# Editing a minibinder against a MarR family regulator

The target is a MarR family DNA-binding transcriptional regulator from Pseudomonadota, or possibly one domain of it.

Target sequence: MDYSNTSTALQESGNAATDYDVSAQVGHLLRKAYQRHLAIFGQTIGDPKLTSVQFAVLSASLRLGPSSMSDLGKATAIDAATVRGIIERLRTRELIELTTNLDDRRKSAVVLTDQGRRLVEDTTPAAQRVSDLTMNDLNDVERVAVLFLLRKLCAAESS

Starting minibinder: SGEEQLYDLLGGITRLSDQEAFLKELALQPPRQIPSLHPIFKRVRRRREREGATPEEQAFLDGIERVFRERIARDRAAEREARRRGR

Computed backbone of the complex, before any changes:
């Protein structure tokens, strides 16, 4: 009498690990869609030194005006350590500067330079084309649907 | 077709919070897509109304039409301003 074969047979007949297809999962599809977006951004933006996340931070800074690194991180959905590194690179390129507010003691504000403002203004039309190209294979109804569904996915974390 | 896709999409947007989010997203669409989308929404609206829209469904359809009317008016005003400056 050997009971061990029952356990083995159940394992062989329904192994979730071998039936899992990563290519069918939403996480995989989101990563591929984002990789497509990044490739199109690089080909379209017109400044070979400007990355998608650098543009996002510059664009947020233009919209918000003088603002903290924390506010820029929130506005761009970039974590604090990464946004700090992006800001240092933008500062080295002289696209932003850090100022100290004596009324708020020790608090630095991120401010666009004239060069940074011009770069954002000059590249924004290309950034708008990046969105259109990323969705090029979608019809107008599908574009509304995909954006609506993506926002719904992002909002679900508030329970 | 775009009409059938939209019919199915709207049929799945039944919660008030989802309807509000859809109206916001629709309002954010680029100006060139508004004239393309509006006729499709009008056909789906008429179809749903013929099928006997509930009061909640009708309020959602009315909200959609309100977004289109506001966007069309806003986009035409911006176009007139741009032409006046370009003269």
């Amino acid at each position: 009498m050997d009971y061990s074969n029952t356990s083995t047979a159940l394992q062989e007949s329904g192994n979730a690990a071998t039936d899992y297809d990563v290519s069918a999962q939403v996480g995989h599809l989101l990563r591929k869609a984002y990789q497509r977006h990044l490739a199109i951004f690089g080909q379209t933006i017109g400044d070979p030194k400007l990355t998608s996340v650098q543009f996002a931070v510059l664009s947020a800074s233009l919209r918000l005006g003088p603002s903290s690194m924390s506010d820029l991180g929130k506005a761009t959905a970039i974590d604090a350590a990464t946004v700090r590194g992006i800001i240092e690179r933008l500062r080295t390129r002289e696209l932003i500067e850090l100022t100290t507010n004596l009324d708020d003691r020790r608090k630095s504000a991120v401010v666009l330079t004239d060069q940074g403002r011009r770069l954002v203004e000059d590249t924004t039309p290309a950034a708008q084309r990046v969105s259109d190209l990323t969705m090029n294979d979608l019809n107008d109804v599908e574009r509304v649907a995909v954006l609506f569904l993506l926002r719904k996915l992002c909002a679900a974390e508030s329970s | 077709s775009g009409e059938e896709q939209l019919y199915d999409l709207l049929g799945g947007i039944t919660r008030l919070s989802d309807q509000e989010a859809f109206l916001k997203e629709l309002a954010l669409q680029p100006p060139r897509q508004i004239p393309s989308l509006h006729p499709i929404f009008k056909r789906v609206r008429r179809r749903r109304e013929r099928e006997g829209a509930t009061p909640e469904e009708q309020a959602f359809l009315d909200g959609i039409e309100r977004v289109f009317r506001e966007r069309i008016a806003r986009d035409r005003a911006a176009e007139r301003e741009a032409r006046r400056r370009g003269r």

Every structure and every effect on binding described here is a computed prediction, not a measurement.

## The loops and the helix between them

Consider Gln29Lys, which is predicted to weaken binding. In the starting design, the binder's Gln29 sits in a loop and rests against the target's Val144. With lysine there, the binder has no reliable modelled position on the target, so there are no new contacts to read. One possibility is that a positive charge is unwelcome near the target's Arg143. The starting design remains the incumbent, the best design so far and the one that receives the next edit.

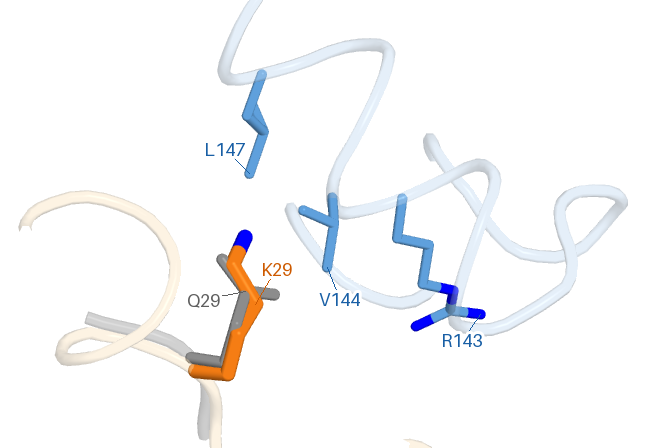
Gln29Lys, with the old side chain in gray, the new one in orange and the target's Arg143, Val144 and Leu147 in blue. Dashes in these pictures mark polar contacts in a single prediction; the discussion ignores those that don't recur across predictions.

The Ile13Thr mutant is expected to bind more weakly than the incumbent. Ile13, in the binder's loop after helix 1, lies against the target's Phe148, and with threonine the binder's placement becomes uncertain. Threonine is smaller and carries a hydroxyl, so it probably makes a poorer cover for an aromatic ring. Ile13 stays.

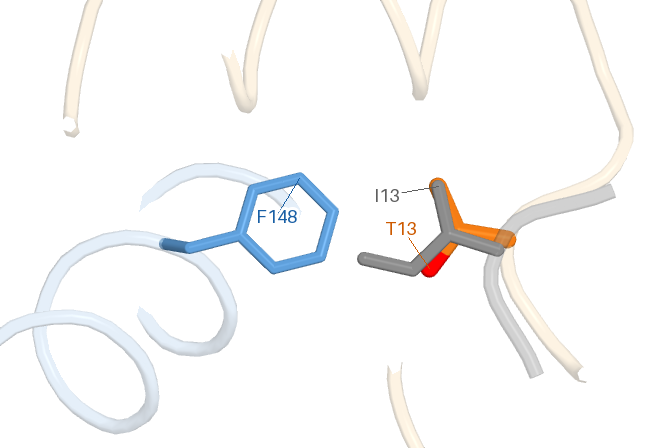
Ile13Thr beside the target's Phe148.

Honestly, the Phe22Tyr mutant looks like a wash in the prediction. Phe22, on the binder's helix 2, also meets the target's Phe148. Tyrosine keeps that contact and reaches the target's Val144, while the binder's Glu25 settles against the target's Arg151. The ring that both side chains share seems to be what counts, and the edit is not kept.

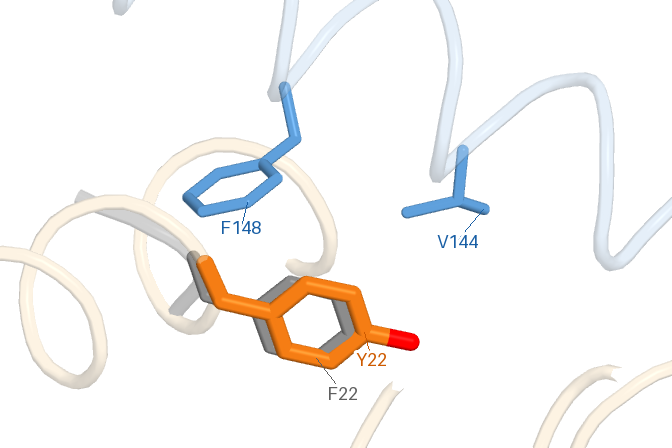
Phe22Tyr with the target's Val144 and Phe148.

## Along helices 1 and 2

With Gly2Gln, the predicted interaction with the target benefits. Gly2, at the start of the binder's helix 1, only grazes the target's Val141. Glutamine lies against the target's Asn139 and Val141 and hydrogen bonds to the backbone of Asp140 between them. Its length and amide tip likely help secure this end of the helix, which glycine has no side chain to do. This mutant becomes the incumbent.

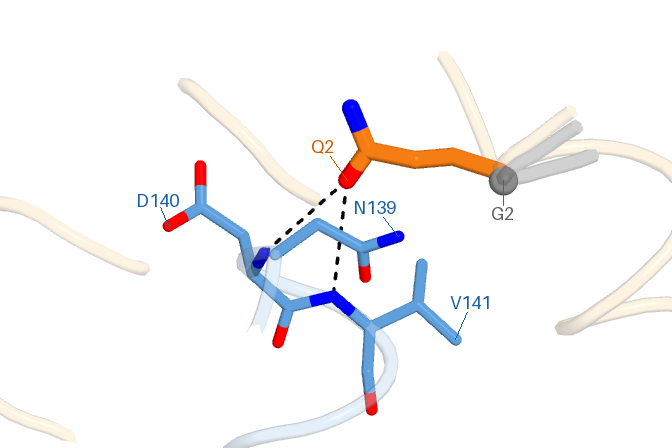
Gly2Gln with the target's Asn139, Asp140 and Val141.

Consider Leu26His, which makes predicted binding far worse. Leu26, on the binder's helix 2, only brushes the target's Val144, yet with histidine no dependable complex emerges. So slight a contact hardly explains the loss. Leucine may support the binder's own fold, or a polar ring may fit badly beside this greasy patch. Leu26 stays.

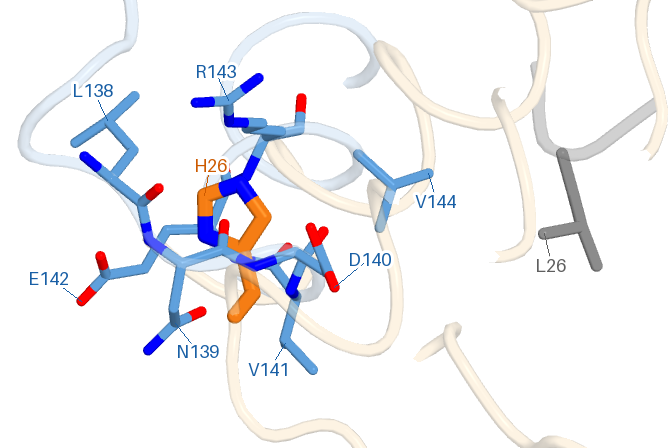
Leu26His laid onto the earlier design's pose, with target residues Leu138 through Val144.

The Glu20Arg mutant is expected to bind on par with the incumbent. Neither side chain at this helix 2 position makes a lasting contact with the target, which is probably why even a charge reversal passes unnoticed. The edit is dropped.

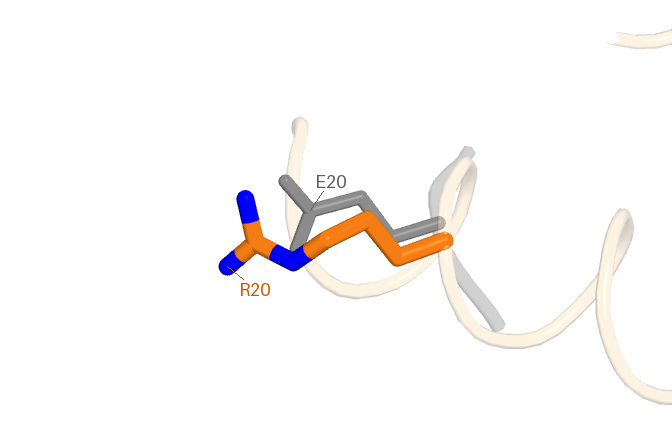
Glu20Arg, with no target residue close enough to draw.

The Asp8Ala mutant looks like an improvement in the prediction. Neither aspartate nor alanine at this helix 1 position keeps in touch with the target, and the only new encounter puts the binder's Arg15 near the target's Lys152, a like charge. The contacts therefore don't explain the gain. Alanine favors helices much more than aspartate does, so it may steady helix 1. The incumbent now carries Gly2Gln+Asp8Ala.

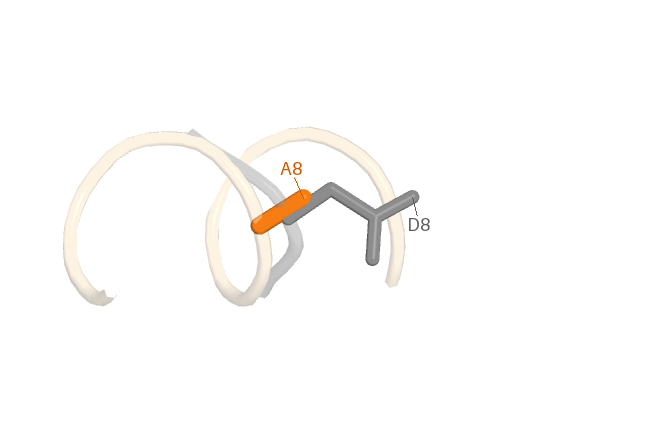
Asp8Ala, with no target residue near enough to be shown.

With Glu25Lys, the modelled interaction suffers badly. Glu25, on the binder's helix 2, forms a salt bridge with the target's Arg151 and leans on its Leu147 and Phe148. Lysine still touches the arginine but loses both the bridge and the hydrophobic contacts. Trading an attractive charge pair for a repulsive one likely accounts for much of the damage. Glu25 stays.

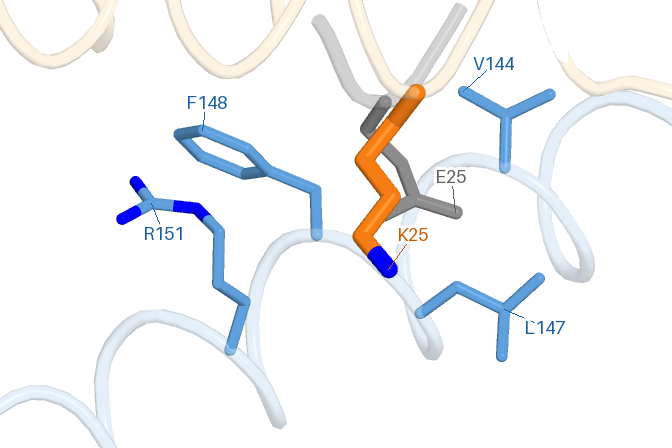
Glu25Lys with the target's Val144, Leu147, Phe148 and Arg151.

Consider Leu9Met, which is predicted to leave binding about where it is. Both side chains reach from helix 1 to the target's Ala145. Elsewhere, the binder's Ala21 gains contact with the target's Phe148, while the binder's Phe22 loses the contact it has in the incumbent with the target's Val144. One medium-sized hydrophobic residue apparently serves as well as the other, and leucine is retained.

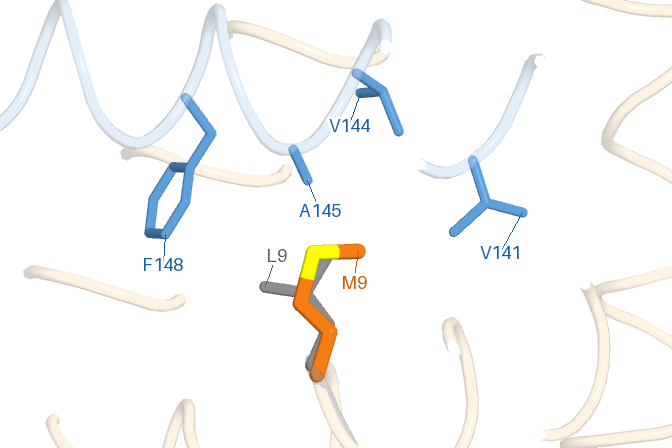
Leu9Met with the target's Val141, Val144, Ala145 and Phe148.

The Ala21Leu mutant is expected to bind more strongly than the incumbent. Ala21, on the binder's helix 2, scarcely reaches the target's Phe148, whereas leucine presses against both that ring and the target's Lys152. The larger side chain plausibly fills a gap between the ring and the hydrocarbon stem of the lysine.

Other contacts appear too: the binder's Leu9 and Asp18 meet the target's Phe148 and Lys152, respectively, and the binder's Gln33 hydrogen bonds to the backbone of the target's Asp140. The incumbent becomes Gly2Gln+Asp8Ala+Ala21Leu.

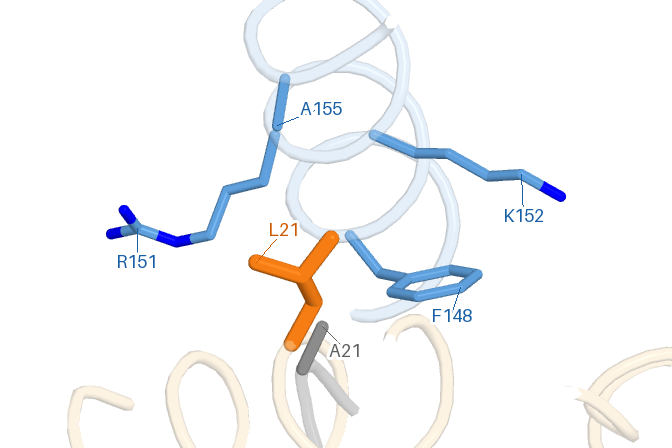
Ala21Leu with the target's Phe148, Arg151, Lys152 and Ala155.

## Helix 3 and the edge of helix 2

With Leu37Lys, the predicted interaction suffers severely. Leu37, on the binder's helix 3, nestles among the target's Asp140, Val141 and Val144. Lysine might seem a good partner for the aspartate, but the mutant finds no convincing way to sit on the target. Burying a charge against the valines probably costs more than a salt bridge could repay. The edit is discarded.

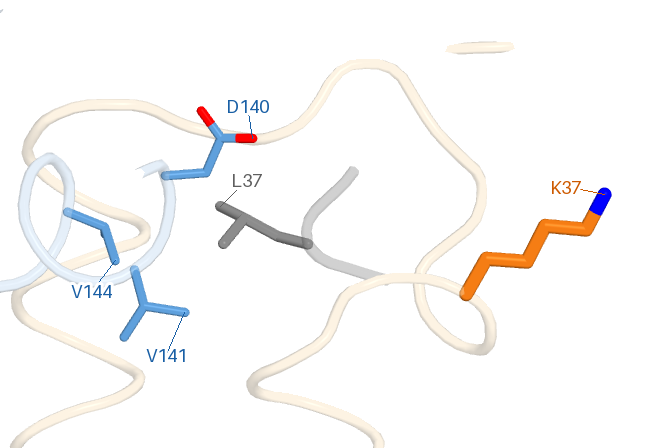
Leu37Lys laid onto the earlier design's pose, with the target's Asp140, Val141 and Val144.

The Ser17His mutant looks like a draw in predicted binding. Ser17, on the binder's helix 2, has no consistent partner on the target, and histidine only skims the target's Ala155. A glancing touch at the rim seems to add little, so serine stays.

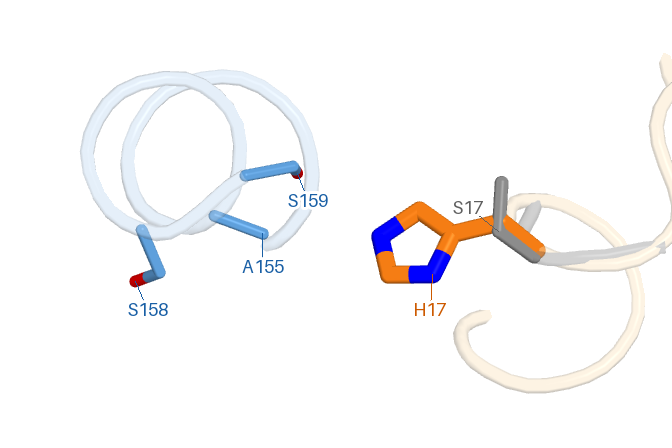
Ser17His with the target's Ala155, Ser158 and Ser159.

Consider Leu37Tyr, which is predicted to weaken binding greatly. Tyrosine keeps leucine's contacts with the target's Asp140 and Val144 but loses Val141. The binder's Gln2 and Gln33 also lose their hydrogen bonds to the target's backbone at Val141 and Asp140, respectively, and the binder's Leu9 leaves the target's Phe148. Taken with the lysine mutant, this suggests a snug site that suits a compact, nonpolar side chain. Leu37 stays.

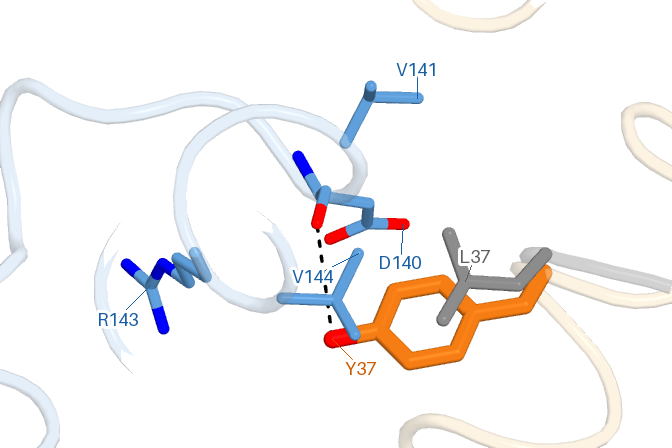
Leu37Tyr with the target's Asp140, Val141, Arg143 and Val144.

## Helix 1 and the loop beyond it

The Gln5Met mutant is expected to bind more weakly than the incumbent. Gln5, on the binder's helix 1, hydrogen bonds to the target's Asn139 and Glu142. Methionine is similar in size but has no amide, and it merely rests against the target's Val141 and Glu142. The binder's Arg32 also comes near a like charge, the target's Arg143. The new packing apparently cannot replace the hydrogen bonds, so Gln5 stays.

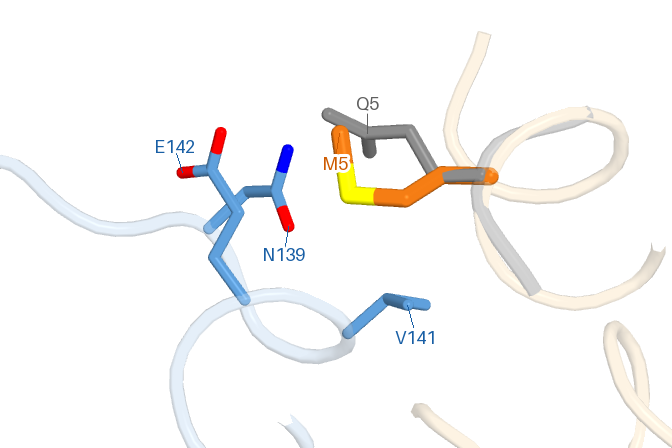
Gln5Met with the target's Asn139, Val141 and Glu142.

Honestly, the Gln2Tyr mutant looks like a step backward in the prediction. Tyrosine still touches the target's Asn139, but it gives up glutamine's contact with the target's Val141 and the hydrogen bonds that the incumbent makes to the target's backbone at Asp140 and Val141. The binder's Leu9 also slips off the target's Phe148, and the binder's Arg32 nears the target's Arg143. Position 2 seems to need a well-placed polar tip more than bulk, and glutamine is retained.

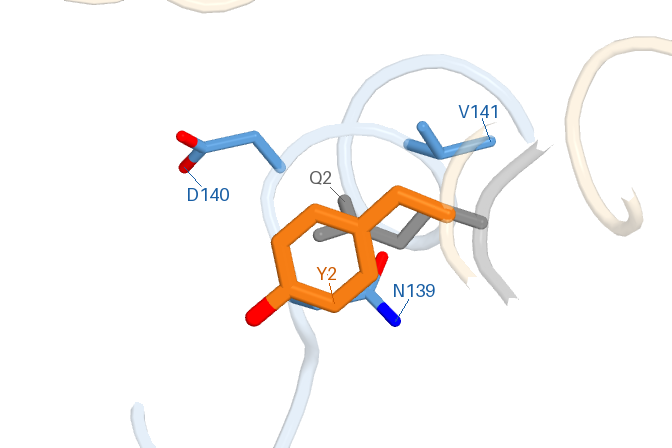
Gln2Tyr with the target's Asn139, Asp140 and Val141.

With Arg15Val, the modelled interaction is essentially unaffected. Neither residue at this loop position holds on to the target. The binder's Leu9 and Arg32 show the same contact changes as in the previous mutant, here at no evident cost, which suggests that those changes matter little by themselves. The edit is not kept.

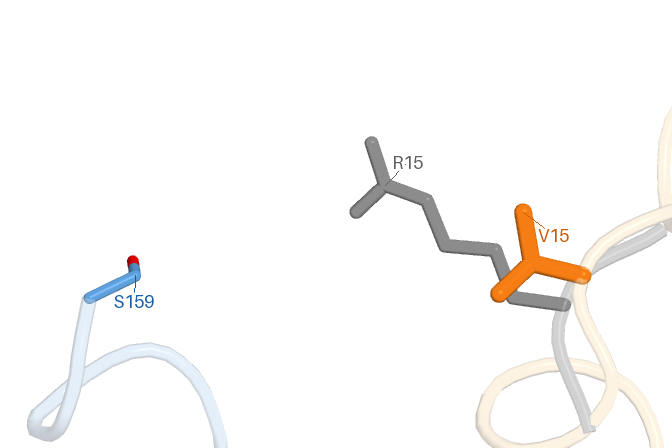
Arg15Val with the target's Ser159.

## The whole interface

The best design overall is Gly2Gln+Asp8Ala+Ala21Leu. It is predicted to bind far better than the starting design, and its interface is modelled with confidence.

Final sequence: SQEEQLYALLGGITRLSDQELFLKELALQPPRQIPSLHPIFKRVRRRREREGATPEEQAFLDGIERVFRERIARDRAAEREARRRGR

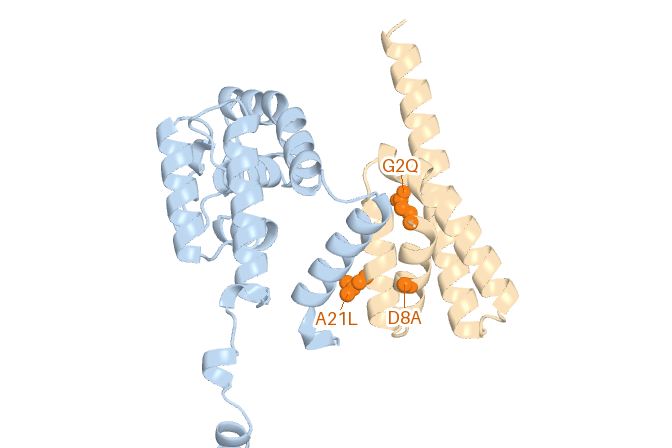
The final complex, with the target in pale blue, the binder in pale orange and the side chains from Gly2Gln+Asp8Ala+Ala21Leu as orange spheres.

The predictions favor a binder that covers the target's hydrophobic stripe of Val141, Val144, Ala145 and Phe148. The binder's Leu37 fits against the valines, while its Leu9, Ile13, Leu21 and Phe22 gather around the aromatic ring. Leucine does better than alanine at position 21, and methionine at 9 or tyrosine at 22 is tolerated.

At the ends of that stripe, they favor matched polar partners. Glutamines at binder positions 2 and 5 hydrogen bond to the target's stretch from Asn139 to Glu142, and glutamate at position 25 pairs with the target's Arg151. The binder's Asp18 and Arg32 also form salt bridges, with the target's Lys152 and Asp132, though no mutant tests them. Away from the contact surface, alanine is preferred to aspartate at binder position 8, and the edits tried at 15, 17 and 20 make little difference.

On the binder, the predictions argue most strongly against lysine at 25, lysine or tyrosine at 37, and histidine at 26, even though Leu26 has so little contact with the target. They also disfavor threonine at 13, lysine at 29, and giving up a hydrogen-bonding glutamine for tyrosine at 2 or methionine at 5.